# A minibinder against a Listeria YrhA family protein, variant by variant

We start with a minibinder of 70 residues, whose three helices lie against a YrhA family protein from Listeria seeligeri. All the structures and binding outcomes we discuss are computed predictions, not measurements.

Here is the target, possibly one domain of the full protein: MIQTYLNQIRSFEKEYGDEIPAPIKEEEIKKYTEWAKKEFHNQFPYEDYLFFLKLANGLNFNGLFLYGLQLEDDDLNIQLANNTWRESKYMQNYVFIGEDSISFFVWNMMEKKYEVLDKPSGDVFEEYDNLKNLLMEALETALPS

And here is the starting design: MSRREELRRAIEALERYLAALSALSKIGYAKLKRGDPAGREIRDLVDRIAPKSTKLAIFQALREFHRELE

Modelled complex:
Amino acid sequence: MIQTYLNQIRSFEKEYGDEIPAPIKEEEIKKYTEWAKKEFHNQFPYEDYLFFLKLANGLNFNGLFLYGLQLEDDDLNIQLANNTWRESKYMQNYVFIGEDSISFFVWNMMEKKYEVLDKPSGDVFEEYDNLKNLLMEALETALPS
Amino acid sequence: MSRREELRRAIEALERYLAALSALSKIGYAKLKRGDPAGREIRDLVDRIAPKSTKLAIFQALREFHRELE
């Protein structure tokens, strides 16, 4: 379960005096939803990703970045990330929800699937029908073995 | 040598660099997927030799060079 992995990360970061971001607040949910509707209309299942944001409004852990409504954090800012990566015309079909040093984590608006992309080529590493499976794999990979 | 030919060579060089990074990234990903600790080492290596700012600069350069060849 996603919360189980997040609790493991919380325990690890507590040892080092760090914290994961708090859950998205109600006033922030409205801003996130309005942005997602304006930017992607009905092509992005933004309510799926809101599930994660209600657990943590982004995450920066062990090289894994999951974006949130973090307008003052250039590494976690979902709006900035999408503006940056979608500048390329070859990336217009994607909604970016996270990254690590070798991968992008995206929603593919054409295929209607979540995908993990190879950063340098844009080739697909993996596809998922649901967000939870993508997030579980990403979190498991970021956690120490 | 013409400017168009120089731009095509520059594009090819950058594309070869991205292809080499992709080969390394794909090895790293396969190892990460099966829990091999070398996968994290390869991911960290990719981050050292081609950080985010470098990748962004390459993508921007390729976009600009292709536009100029139009």

Helix 1 of the binder runs across target residues P120, D118, I102 and F125. Helix 2 sits against the target loop carrying S101 and I102, and reaches the backbone of T141. Helix 3 covers target T84 and W85, with salt bridges to E87 and E99. We compare each variant with the incumbent, meaning the best design so far.

## 1. F59Q

We begin on helix 3, where binder F59 only grazes target K119 and P120. For the F59Q variant, predicted binding deteriorates, so we keep the starting design. The variant finds no reliable placement on the target. Perhaps the ring supplies useful nonpolar surface, though such light contacts hardly explain the loss.

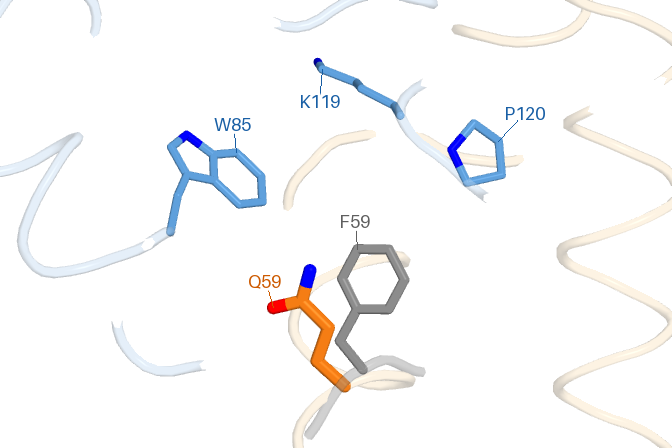
F59Q is laid onto the earlier design's pose, with the old side chain gray, the new one orange, and target W85, K119 and P120 blue. Dashes in these pictures mark polar contacts in a single prediction; only those that persist from model to model count as bonds in the text.

## 2. R63D

One turn along, binder R63 forms a salt bridge with target E87, and R63D reverses its charge. Per the prediction, this appears to boost binding, and the variant becomes the incumbent. D63 rests against target S88 and hydrogen bonds to it. A short acceptor may suit this loop better than a long, flexible cation.

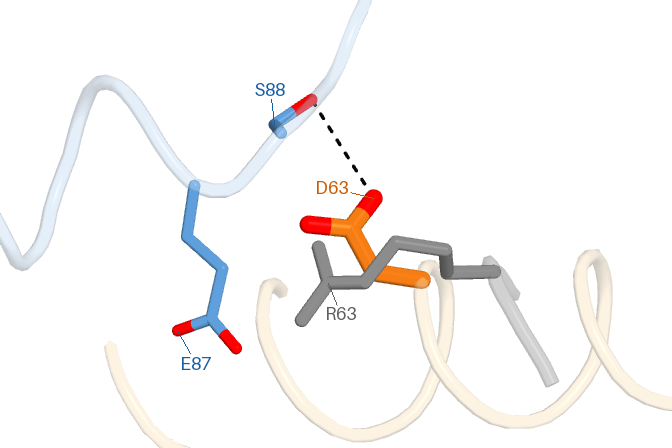
R63D is shown with target E87 and S88.

## 3. K52H

Binder K52, also on helix 3, lies against target W85 and pairs with the charge of E99. In the K52H variant, the modelled interaction is weakened, so lysine stays. Histidine still touches W85, but offers E99 a hydrogen bond in place of the salt bridge, probably a poor trade. Elsewhere, binder Y29 loses contact with target E126, and binder D63 loses its hydrogen bond to target S88.

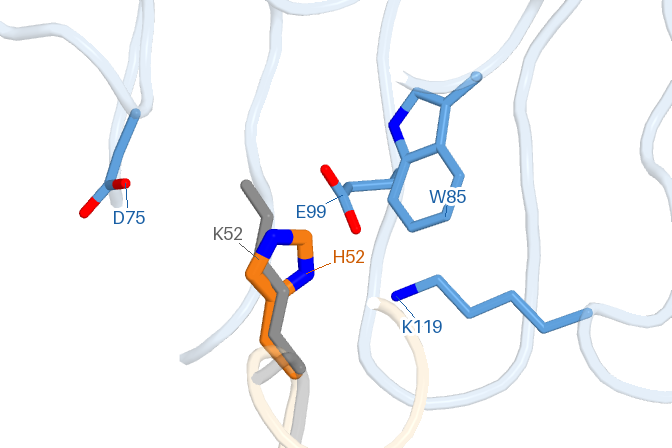
K52H is shown with target D75, W85, E99 and K119.

## 4. K52Y

Now tyrosine replaces that same lysine beside target W85 and E99. Basically, K52Y pushes predicted binding downward, and the incumbent stands. We get no dependable pose to inspect, but a bulky, neutral ring would give up the salt bridge and may fit this spot poorly.

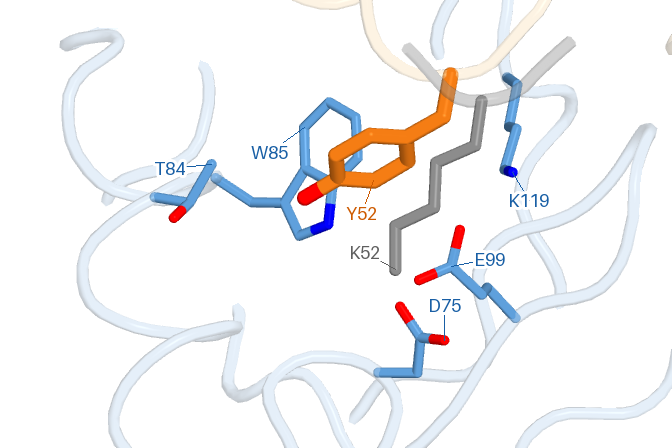
K52Y appears with target D75, T84, W85, E99 and K119.

## 5. R43D

Over on helix 2, binder R43 touches target I102, while its backbone hydrogen bonds to target S101. For the R43D variant, binding is expected to deteriorate, and we leave the mutation behind. Its position on the target is uncertain. One possibility is that a carboxylate is unwelcome near target D100 and the nonpolar I102.

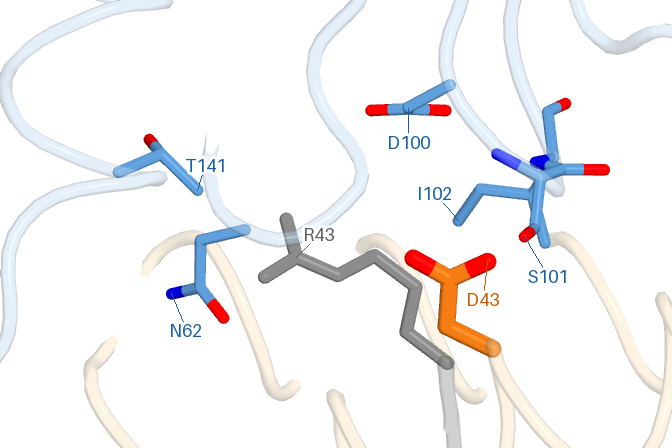
R43D is shown with target N62, D100, S101, I102 and T141.

## 6. K52D

Back at binder K52, which touches target W85 and bridges to E99, we consider aspartate. In the prediction, K52D appears to boost binding, and it joins R63D in the incumbent. D52 keeps the W85 contact and forms a salt bridge with target K119, despite sitting near the negative E99. Binder S25, Y29 and R43 also gain contacts with target P120, E126 and D100, respectively.

So this site offers partners of both charges. Pairing with K119 seems the better option, while histidine and tyrosine presumably supply neither charge pair.

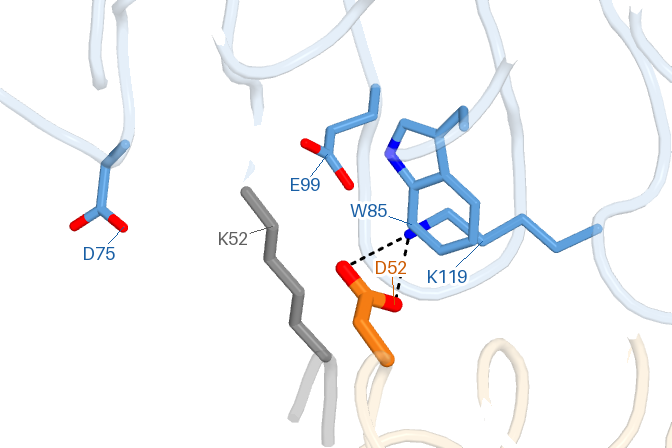
K52D appears with target D75, W85, E99 and K119.

## 7. R43Y

Binder R43 now touches target D100 and I102 and hydrogen bonds to the backbone of N62, while its own backbone still bonds to S101. In the R43Y variant, the computed interaction is greatly weakened, so we do not carry it forward. Of those partners, tyrosine keeps only I102. Helix 1 loses contacts with target P120 and D118, and although binder F59 reaches target M91, binder R67 approaches the like charge of target K89. The rigid ring may be shifting the whole binder.

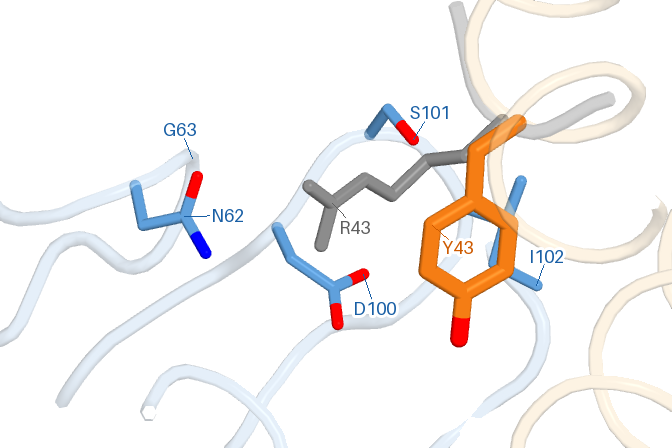
R43Y is shown with target N62, G63, D100, S101 and I102.

## 8. S22R

On helix 1, binder S22 hydrogen bonds to target D118 and nestles against P120. Basically, S22R pushes predicted binding sharply downward, and serine stays. No convincing bound arrangement emerges. Arginine could in principle pair with D118, but there is probably no room for it.

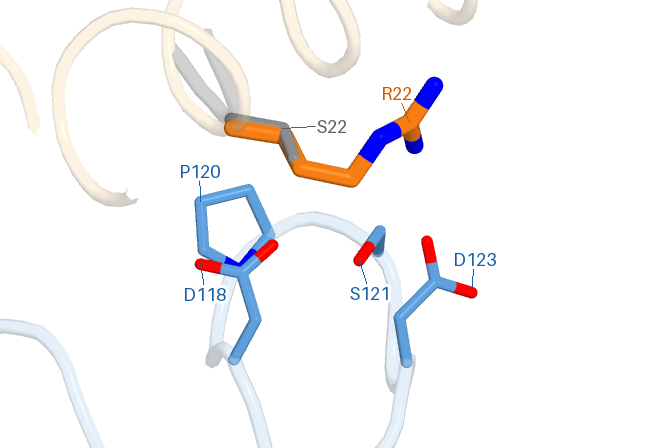
S22R is laid onto the earlier design's pose, with target D118, P120, S121 and D123.

## 9. L56Q

Binder L56, on helix 3, lies over target T84 and W85. For the L56Q variant, modelled binding deteriorates, so we retain leucine. Glutamine touches the same residues, which suggests that the difference is chemical: a polar amide is costlier than leucine to take out of water and press against tryptophan.

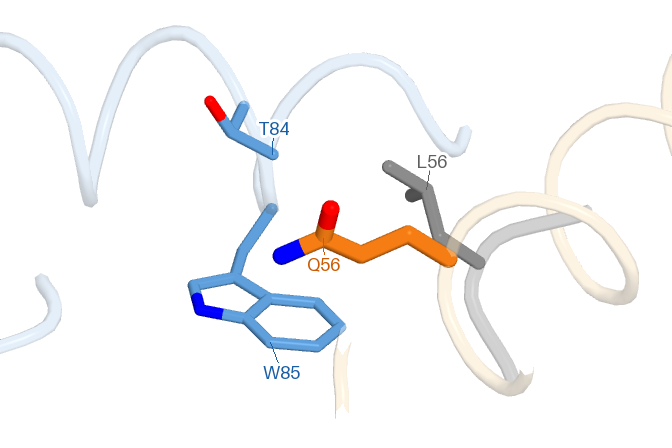
L56Q is shown with target T84 and W85.

## 10. R43A

Now binder R43, with its contacts to target N62, D100, S101 and I102, is trimmed to alanine. By the prediction, R43A appears to boost binding, and it enters the incumbent alongside K52D and R63D. A43 touches only I102, while binder R40 takes over the hydrogen bond to the N62 backbone. Binder S22 and S25 slip away from target P120, and binder D47 from S101.

The contacts alone do not explain the gain. Given the aspartate and tyrosine results, we might infer that a small, neutral residue lets helix 2 settle most comfortably.

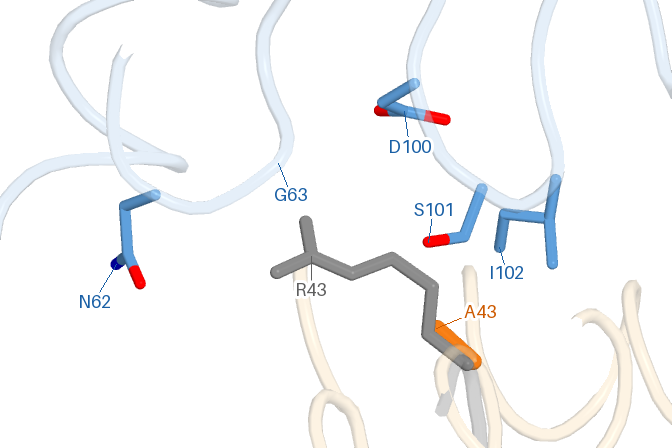
R43A appears with target N62, G63, D100, S101 and I102.

## 11. S22V

In this incumbent, binder S22 hydrogen bonds to target D118 and S121. In the S22V variant, the predicted interaction is severely weakened, and we keep serine. The binder cannot be placed with any certainty. Valine is much smaller than arginine, but it lacks a hydroxyl, and its branch may still crowd the target loop.

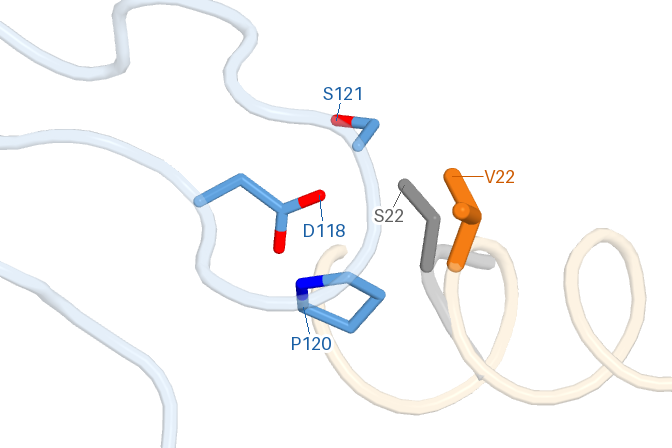
S22V is shown with target D118, P120 and S121.

## 12. K55F

Binder K55, on helix 3, rests against another lysine, target K119. Basically, K55F pushes computed binding upward, so we add it to the incumbent. The ring contacts target W85, K119 and P120. Binder S22 and S25 return to P120, and the backbone of binder A43 hydrogen bonds to target S101. Tryptophan, proline and the hydrocarbon stem of lysine offer a nonpolar surface that plausibly suits phenylalanine, and removing a positive charge beside K119 may help too.

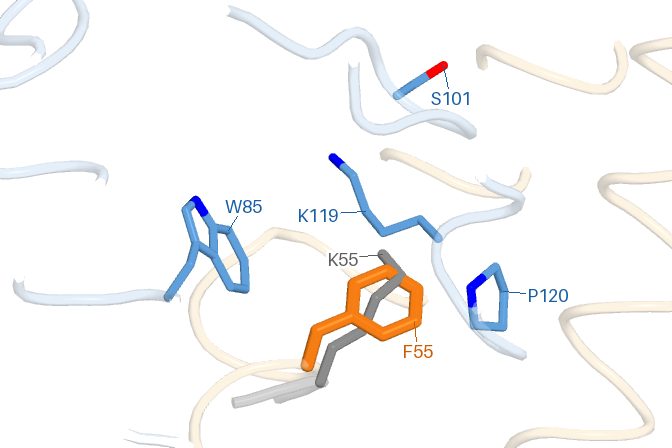
K55F is shown with target W85, S101, K119 and P120.

## 13. H66R

Near the end of helix 3, binder H66 just brushes target Y90. For the H66R variant, predicted binding persists essentially unchanged, and the incumbent keeps histidine. Arginine does lie against Y90 and hydrogen bond to it. At the rim, that gain may only repay the cost of pinning down a flexible side chain.

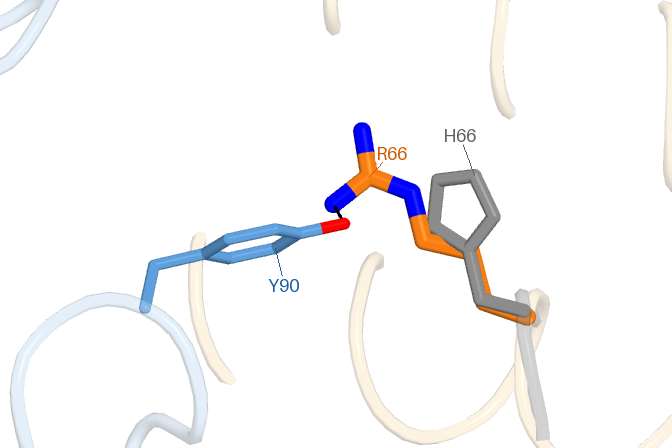
H66R appears with target Y90.

## 14. Y29K

Binder Y29, on helix 1, covers target I102 and F125 and hydrogen bonds to E126. Per the prediction, Y29K appears to be neutral, so tyrosine stays. Lysine keeps the I102 and F125 contacts without the hydrogen bond, and binder K33 loses its salt bridge to target E137. Covering the nonpolar patch may be what matters, and lysine's carbon chain can do that.

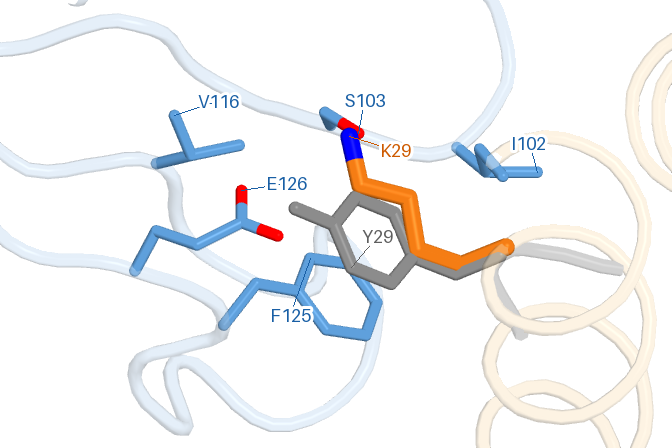
Y29K is shown with target I102, S103, V116, F125 and E126.

## 15. D52E

Binder D52 touches target W85 and bridges to K119, with E99 nearby, and glutamate lengthens it by one methylene. In the D52E variant, the modelled interaction is weakened, so we keep aspartate. E52 stays against W85 and near E99, but the K119 bridge is gone, and binder S25 loses target P120. The longer acid seems to keep the repulsion without the compensating attraction.

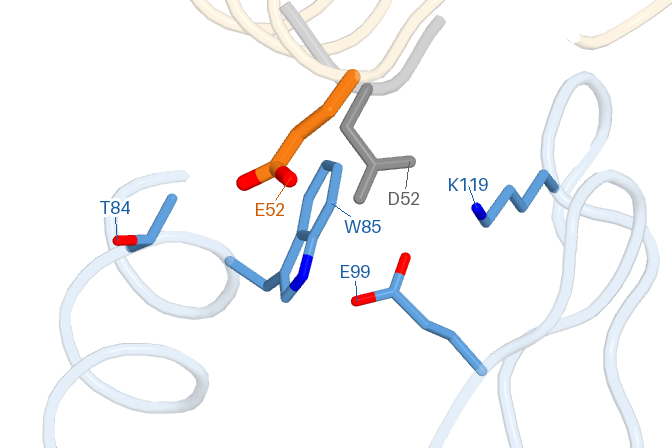
D52E is shown with target T84, W85, E99 and K119.

## 16. R67Y

Binder R67, late in helix 3, has no lasting contact with the target. Basically, R67Y moves predicted binding neither up nor down, and the incumbent stands. Tyrosine finds no consistent partner either, so this position probably lies outside the working interface.

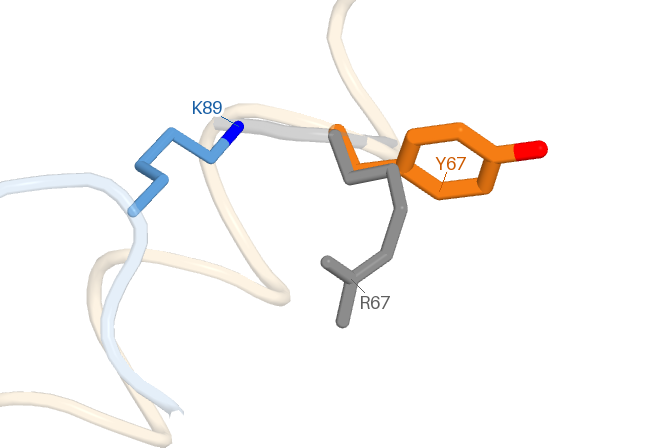
R67Y appears with target K89.

## 17. S22L

We return to binder S22, hydrogen bonded to target D118 and touching P120. For the S22L variant, binding is predicted to deteriorate steeply, and serine remains. There is no trustworthy pose. Taken with arginine and valine, leucine points to a tight space suited to a small hydrogen bond donor, though we cannot separate the role of size from that of the hydroxyl.

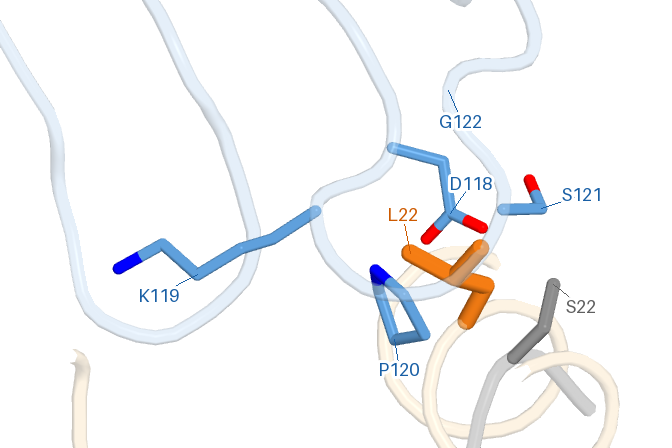
S22L is laid onto the earlier design's pose, with target D118, K119, P120, S121 and G122.

## 18. F55Y

Binder F55 sits against target W85, K119 and P120, and tyrosine adds a hydroxyl to its ring. As computed, F55Y appears to be neutral, so we stay with phenylalanine. Y55 touches the same residues, although the backbone hydrogen bond from binder A43 to target S101 drops out. The shared aromatic ring probably does the work.

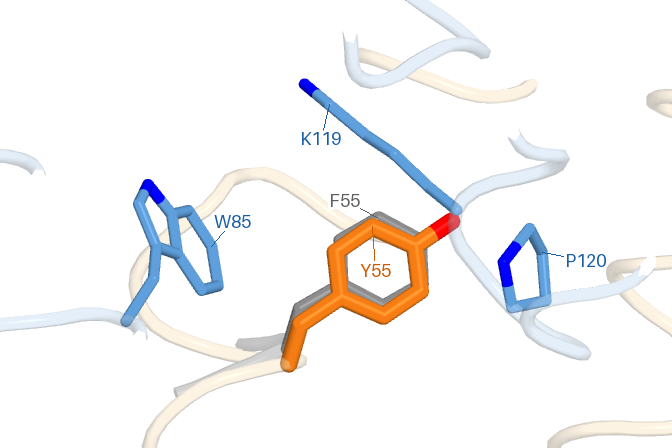
F55Y is shown with target W85, K119 and P120.

## What this target wants from a binder

The best design overall is R43A/K52D/K55F/R63D. It is predicted to bind far better than the start, and its interface is modelled with confidence.

Here is its sequence: MSRREELRRAIEALERYLAALSALSKIGYAKLKRGDPAGREIADLVDRIAPDSTFLAIFQALDEFHRELE

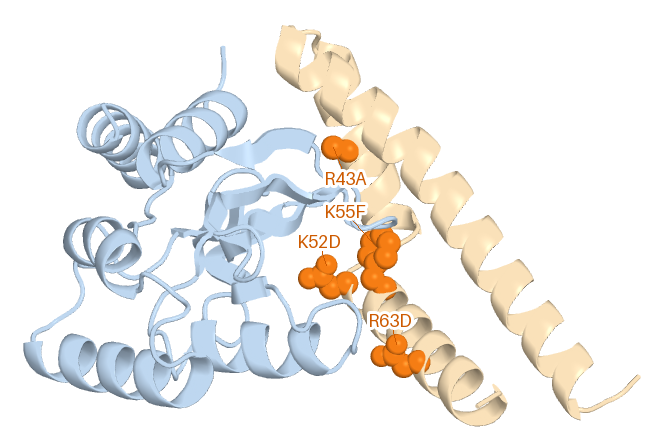
The whole final complex has the target in pale blue and the binder in pale orange, with side chains that differ from the start as orange spheres.

On helix 1, the predictions strongly favor serine at binder position 22, tucked against target D118 and P120. Position 29 covers target I102 and F125 about equally well with tyrosine or lysine. On helix 2, they favor a small, neutral alanine at 43, beside target I102.

On helix 3, they favor nonpolar side chains around target W85: an aromatic ring at 55, leucine at 56 and phenylalanine at 59. Short acids flank that patch, with aspartate at 52 meeting target K119 and aspartate at 63 meeting target S88. The mutations at binder positions 66 and 67 make little difference.

What the predictions tell us to avoid is a larger side chain at 22, aspartate or tyrosine at 43, a ring or a longer acid at 52, and polar glutamine at 56 or 59.